Client: The target is a UspA domain-containing protein from Liquorilactobacillus vini.

Target sequence: MMKENQPPQLLVCLSNSASNRQTLRLAADLAAGRQAKLSGIYISQSSTLVNDPGLLANFRLAEDLGMKITILYGTDRVHLLSEYAKQKKITTLIYERGYLKG

Starting nanobody, numbered sequentially along the chain: QVQLVESGGGSVQAGGSLRLSCAASGSNFSNYNMGWFRQAPGKEREGVAALIPILGLTYYANSVKGRFTVSLDNAKNTVYLQMNSLKPEDTALYYCAATRHFSLDALNPDVYDYWGQGTQVTVSA

Co-folded model of the target and the binder:
């Protein structure tokens, strides 16, 4: 039976806050230093269309840093994040202070 | 997994209108970026229109500007492509596509993970 080695899998949480910018840059620096795969996630708690310039700016930064961003919907952020991380075998979760209170 | 089913294709004379529908099952469309693509025989698949609901952004190919409108009905979990002032050049197999991955390159087929089987649109002169 053949098995593939996988690089470390870092996941950074996106938000619409200005402080998320620093978190995204730190995540990119950490991934480069560990030669890890870096992806981002945004968990939307709304099913309606949203035009949010702060969120757009953070999505643009994450894309410029080379992240592939996944969008999930739901009100239980911790549960969704936990299940996604298990499914994708995430080794490190990166988020700003207060993100999990939401 | 999300499954996508297109409908509304058909034959119409130039200048006519059609509305394509893309119904999703297995997931709520508001959690996806959506695109409409088309492929004429012998040509590569090209982006027609796209919607990024969470950012409120829509995109259109230059060739369909002012004629096509993409929209989402959350209650019906359905995305639409309203096609007005149709031209013979619009004849193609039209595909609905979806992804949970964000990209501002929303008309690039390579960024989409889920695809429908397509619906044929034929516009006669």
């Amino acid at each position: 039976m053949m098995k593939e080695n996988q690089p470390p899998q870092l996941l950074v949480c996106l938000s619409n806050s200005a402080s998320n910018r620093q978190t995204l840059r730190l995540a990119a620096d950490l991934a480069a230093g560990r030669q890890a795969k870096l992806s981002g996630i945004y968990i939307s708690q709304s099913s309606t269309l949203v035009n949010d310039p702060g969120l757009l700016a953070n999505f643009r930064l994450a894309e410029d840093l080379g992240m592939k961003i996944t969008i999930l919907y739901g009100t239980d952020r911790v549960h969704l994040l936990s299940e996604y991380a298990k499914q994708k075998k995430i080794t490190t979760l990166i988020y700003e202070r207060g993100y999990l209170k939401g | 997994q999300v499954q996508l089913v297109e409908s509304g294709g058909g034959s119409v004379q130039a200048g006519g209108s059609l509305r394509l529908s893309c119904a999703a099952s297995g997931s709520n469309f508001s959690n996806y970026n959506m695109g409409w693509f088309r492929q004429a025989p012998g040509k590569e698949r090209e982006g027609v229109a796209a919607l990024i609901p969470i950012l409120g952004l829509t995109y259109y190919a230059n060739s369909v500007k002012g004629r096509f409108t993409v929209s989402l009905d959350n209650a019906k979990n359905t995305v639409y492509l309203q096609m007005n002032s149709l031209k013979p050049e619009d004849t193609a197999l039209y595909y609905c596509a979806a992804t949970r991955h964000f990209s501002l390159d929303a008309l690039n087929p390579d960024v989409y993970d889920y695809w429908g089987q397509g619906t044929q649109v034929t516009v006669s002169a």

Consultant: Every structure and effect on binding here is computed by a model, not measured.

Client: What does I54V + R100F + F102E do to the nanobody?

Consultant: The predicted effect is negative. It shortens a CDR2 side chain and, in CDR3, removes a positive charge and adds a negative one. Neither this design nor the start docks convincingly, so contacts cannot explain the difference. The start remains the reference.

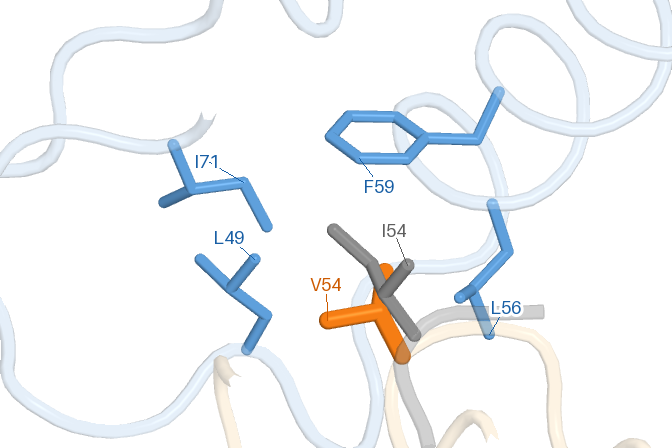
I54V near target Leu49, Leu56, Phe59 and Ile71, with the old binder laid onto the new pose, the old side chain gray, the new one orange and target residues blue. Throughout, dashed lines are the polar contacts of just the one model drawn; a bond that most other predictions lack is treated as absent in the text.

Client: And L55G + F102Q + S103N?

Consultant: It comes out behind in the prediction. CDR2 and CDR3 each give up a hydrophobic side chain, but there is still no reliable pose to interpret.

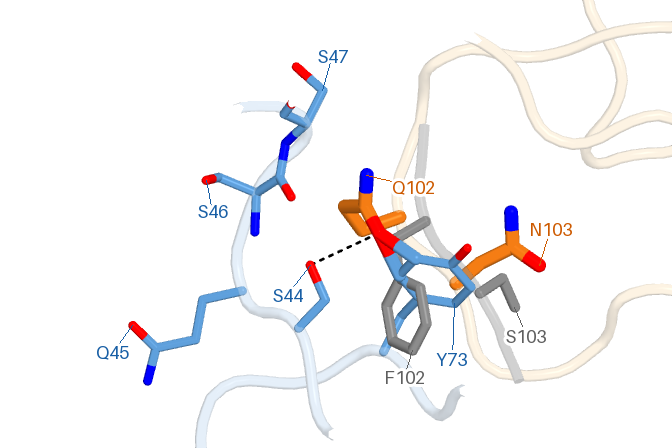
F102Q and S103N near target Ser44, Gln45, Ser46, Ser47 and Tyr73, with the old binder laid onto the new pose.

Client: What about I54L + H101L + L104R?

Consultant: Predicted affinity is much higher, and a definite pose emerges. The binder's Leu54 nestles against target Tyr42, Val50, Leu55, Phe59 and Ile71, a hydrophobic patch well suited to leucine, and forms a backbone hydrogen bond with Val50. Its Leu101 only grazes target Ile69 and Thr70. Its Arg104 makes salt bridges with Glu63 and Asp64 on a target helix, though it also lies against the like-charged Arg60. The credit cannot be divided, and all three swaps enter the reference.

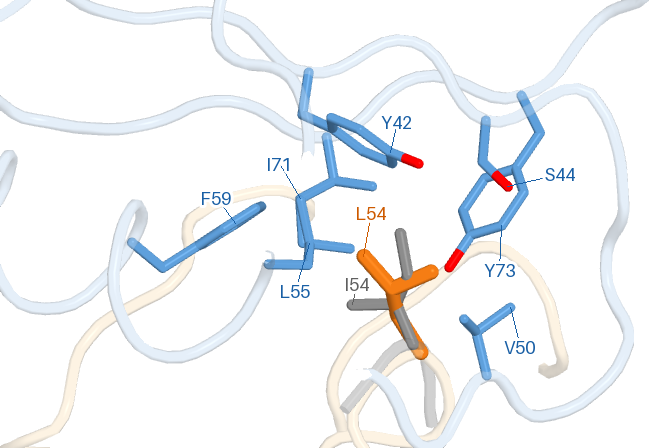
I54L among target Tyr42, Val50, Leu55, Phe59 and Ile71.

Client: What happens with R104Q alone?

Consultant: This is a better predicted binder and becomes the reference. The binder's Gln104 gives up the salt bridges but still rests against target Arg60 and Glu63, keeps the backbone hydrogen bond to Glu63, and adds one from its side chain. A neutral amide probably suits this mixed-charge surface because it can bond to the acid without repelling Arg60.

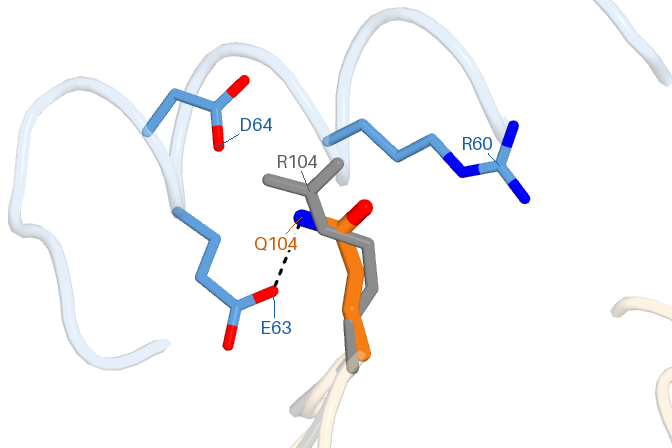
R104Q beside target Arg60, Glu63 and Asp64.

Client: How does L54R + G56N + L57D + L101W fare?

Consultant: Far behind in the prediction, with no dependable pose left. In the reference, binder Leu54 occupies the hydrophobic patch and Leu57 leans on target Leu56, while binder Gly56 and Leu101 make only glancing contact. Charging those two CDR2 leucine positions is a plausible cause, since burying a charge costs it its surrounding water.

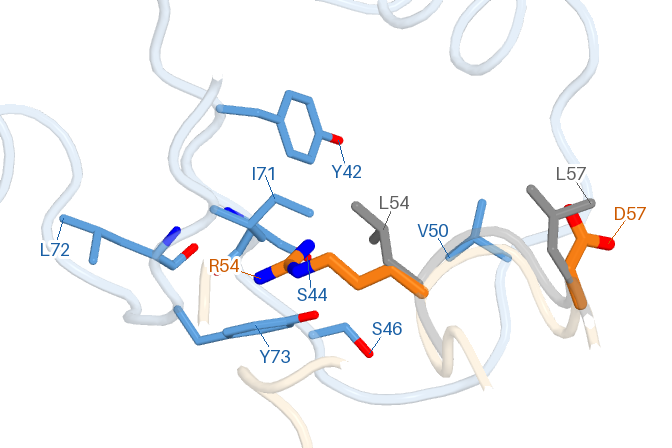
L54R and L57D near target Tyr42, Val50, Ile71 and Tyr73, with the variant laid onto the earlier design's pose.

Client: And N33G + G56E + F102D?

Consultant: The predicted effect is strongly negative, and the docking becomes uncertain. Binder Asn33, in CDR1, and Gly56 only brush the target, whereas Phe102 lies against target Phe59 and Ile69 and pairs its backbone with Ile69. Replacing that ring with a short acid is the likeliest problem, though it is not isolated.

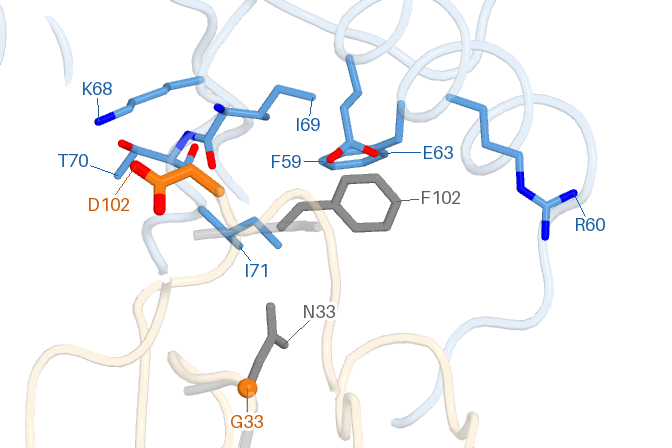
F102D and N33G near target Phe59, Glu63, Ile69 and Ile71, with the variant laid onto the earlier design's pose.

Client: What comes of N31F + L54F + R100K?

Consultant: A much poorer predicted binder, although it still docks. Binder Phe31 keeps asparagine's contact with target Tyr73 and adds Ser47. Binder Lys100, like arginine, touches target Leu72 and bonds backbone to backbone with Ile71, and binder Leu101 now meets target Lys68. The visible loss is at binder position 54, where phenylalanine retains target Tyr42 and Leu55 but no longer packs against Val50, Phe59 or Ile71. The rigid ring may fit the patch less well.

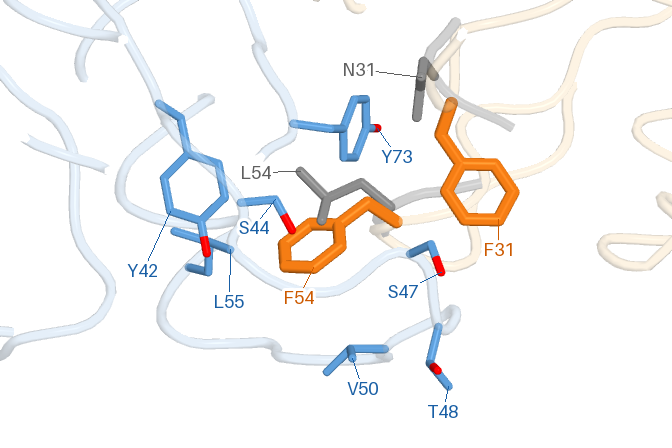
L54F and N31F near target Tyr42, Ser47, Val50, Leu55 and Tyr73.

Client: How about S30D + L57F + F102Y + S103D?

Consultant: Predicted affinity is far lower, and the model cannot settle on a pose. Binder Ser103 hydrogen-bonds to target Glu63 in the reference, so an aspartate there could set acid against acid. Binder Ser30 has little contact to lose, but the swaps at Leu57 and Phe102 both alter hydrophobic contacts and may share the blame.

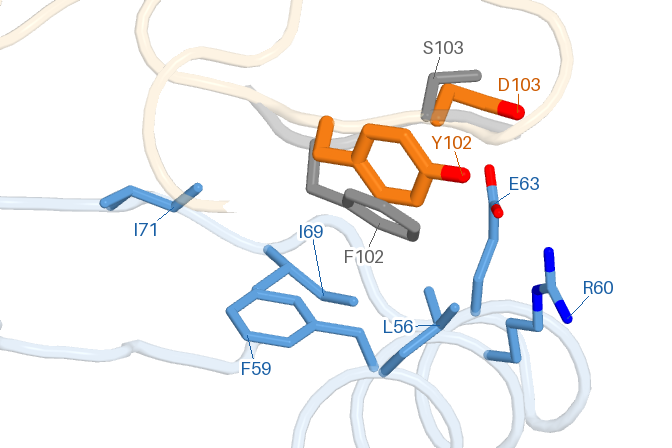
F102Y and S103D near target Leu56, Phe59, Arg60, Glu63 and Ile69, with the variant laid onto the earlier design's pose.

Client: And N31R + I52V + F102W + A106Q?

Consultant: It comes out ahead in the prediction, and the reference takes all four. Binder Trp102 keeps phenylalanine's contacts with target Phe59 and Ile69, backbone bond included, and its larger ring also reaches Leu56, Arg60 and Glu63 along the helix. Binder Arg31 stays against target Tyr73 and adds a hydrogen bond to its backbone. Binder positions 52 and 106 make no lasting contact before or after.

Elsewhere, binder Leu101 settles on target Thr70 and binder Gln104 gains a hydrogen bond to target Asp64, while binder Leu55 loses touch with target Leu56. The tryptophan's wider coverage is an appealing explanation, but it is not tested alone.

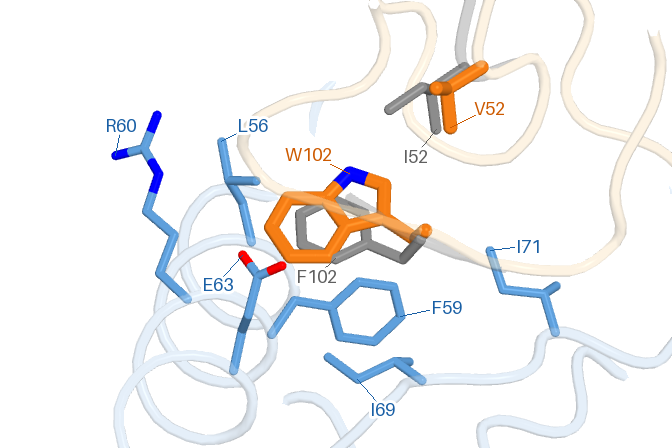
F102W and I52V, with target Leu56, Phe59, Arg60, Glu63, Ile69 and Ile71.

Client: What does L101I do?

Consultant: Predicted affinity is essentially unchanged, so leucine stays. The binder side chain trades contact with target Thr70 for Lys68, suggesting that its exact shape matters little along this strand.

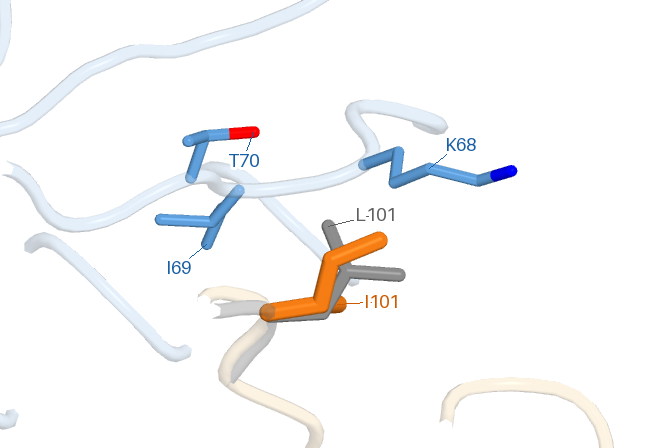
L101I beside target Lys68, Ile69 and Thr70.

Client: And F29A?

Consultant: The prediction is about level, and the reference stands. Neither phenylalanine nor alanine at this CDR1 position makes sustained contact with the target.

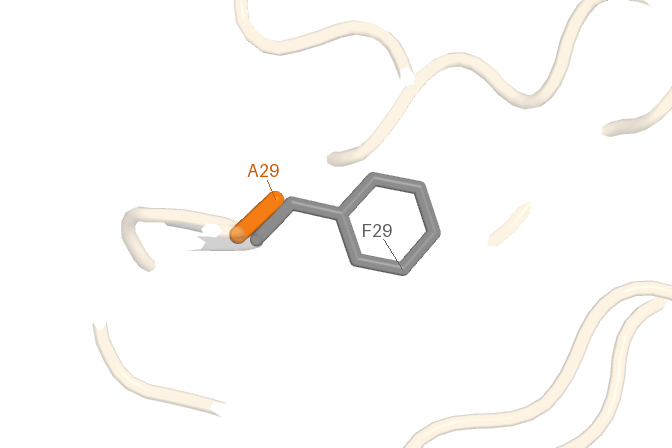
F29A, with no target residue close enough to draw.

Client: What about P53I?

Consultant: The predicted effect is large and negative. Both binder residues merely skim target Leu49, so the contacts do not explain it. Proline restricts the backbone, and may hold CDR2 in a shape that presents the neighboring Leu54.

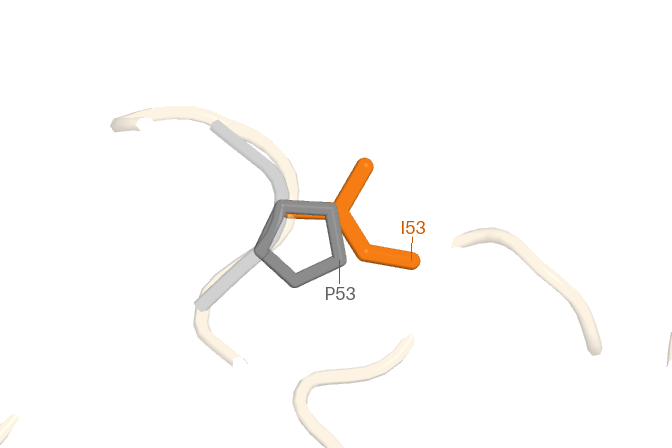
P53I, with no target residue near enough to be shown.

Client: How does R31Y + L54F + L55W + G56N turn out?

Consultant: It is a far poorer predicted binder. Binder Tyr31 touches target Ser47 and Tyr73 but lacks arginine's hydrogen bond. Binder Phe54 keeps target Tyr42 and picks up Ser44, Leu55 and Tyr73, yet loses Phe59. Binder Trp55 adds target Leu56 to leucine's contacts with target Leu55 and Phe59, while binder Leu57 loses that same Leu56. Binder Asn56 lacks glycine's faint contact with target Leu49. The bulky rings may be rearranging CDR2, so touching more residues need not mean fitting better.

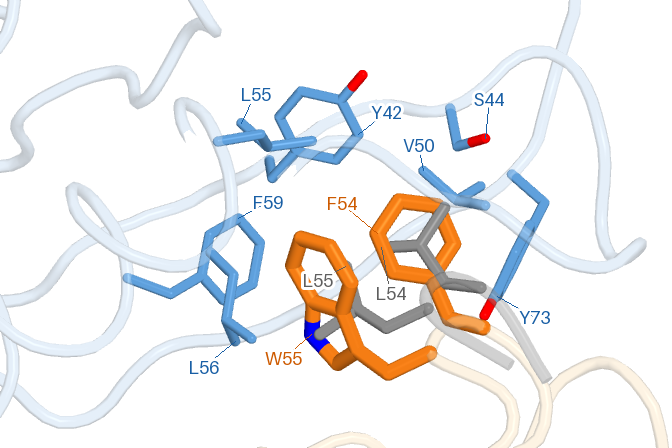
L54F and L55W among target Tyr42, Ser44, Leu55, Leu56, Phe59 and Tyr73.

Client: And L57I + R100Y + W102I?

Consultant: Predicted affinity is much lower, with no trustworthy pose. Each swap alters a binder contact: Leu57 with target Leu56, Arg100 with target Ile71 and Leu72, and Trp102 with the helix and Ile69. Isoleucine is hydrophobic but probably too small to cover what tryptophan does, though the other swaps may contribute.

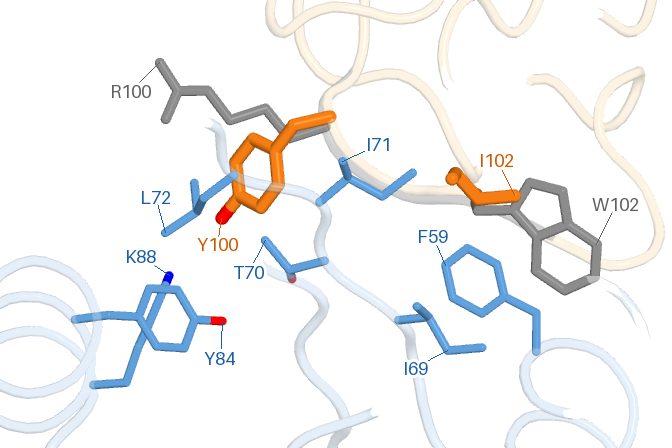
W102I and R100Y near target Phe59, Ile69, Ile71 and Leu72, with the variant laid onto the earlier design's pose.

Client: What is the effect of V111L?

Consultant: The predicted effect is neutral, and valine stays. This CDR3 position has no consistent target contact with either side chain.

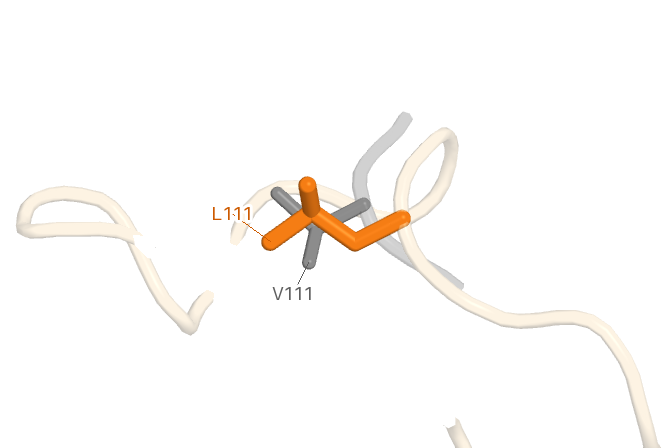
V111L, with no target residue within drawing range.

Client: And L54R by itself?

Consultant: It falls far behind in the prediction and no longer docks reliably. Binder Leu54 sits against target Tyr42, Phe59 and Ile71, which presumably make poor surroundings for a long, charged side chain. This swap alone is enough to upset the modelled interface.

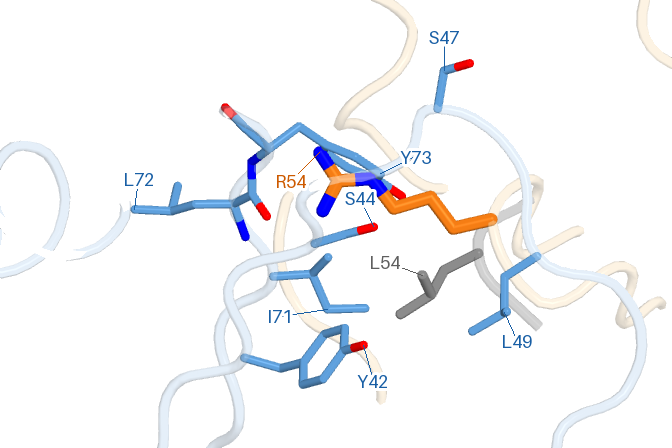
L54R near target Tyr42, Leu49, Ile71 and Tyr73, with the variant laid onto the earlier design's pose.

Client: What about R31K?

Consultant: Predicted affinity is about the same, so arginine stays. Binder Lys31 still lies against target Tyr73 but drops the hydrogen bond to its backbone, which suggests that bond is dispensable.

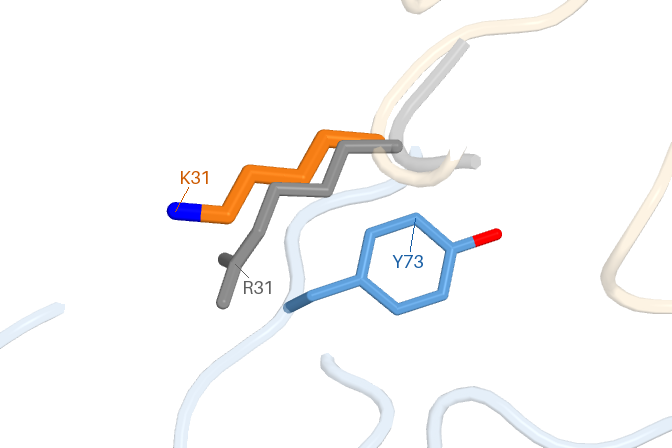
R31K beside target Tyr73.

Client: Which design is best overall?

Consultant: The one carrying N31R + I52V + I54L + H101L + F102W + L104Q + A106Q. It is a far better predicted binder than the start, with a confidently modelled interface.

Final sequence: QVQLVESGGGSVQAGGSLRLSCAASGSNFSRYNMGWFRQAPGKEREGVAALVPLLGLTYYANSVKGRFTVSLDNAKNTVYLQMNSLKPEDTALYYCAATRLWSQDQLNPDVYDYWGQGTQVTVSA

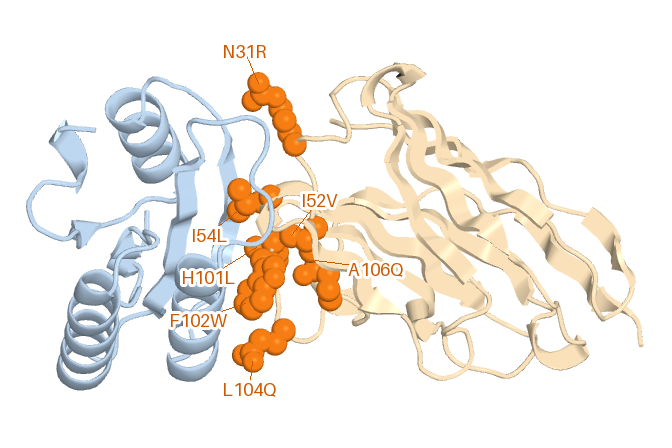
The whole final complex, with the target pale blue, the binder pale orange and side chains that differ from the start as orange spheres.

Client: So what does this target want from a binder?

Consultant: The predictions favor aliphatic side chains in CDR2: Leu54 against target Tyr42, Phe59 and Ile71, with binder Leu55 and Leu57 on the adjacent helix and Pro53 retained. In CDR3, they favor backbone pairing from binder positions 100 and 102 to target Ile71 and Ile69, and a large aromatic at 102, tryptophan in the best design, spanning helix and strand. Neutral polar residues, binder Ser103 and Gln104, suit target Glu63 and Asp64 beside Arg60. Binder position 31 accepts arginine or lysine against target Tyr73, and 101 accepts leucine or isoleucine, while the swaps at 29 and 111 matter little.

Single swaps argue against arginine at binder position 54, isoleucine at 53 and, less strongly, arginine at 104. With less certainty, because they come only in combinations, the predictions also disfavor bulky rings in CDR2 and acids at binder positions 57, 102 and 103.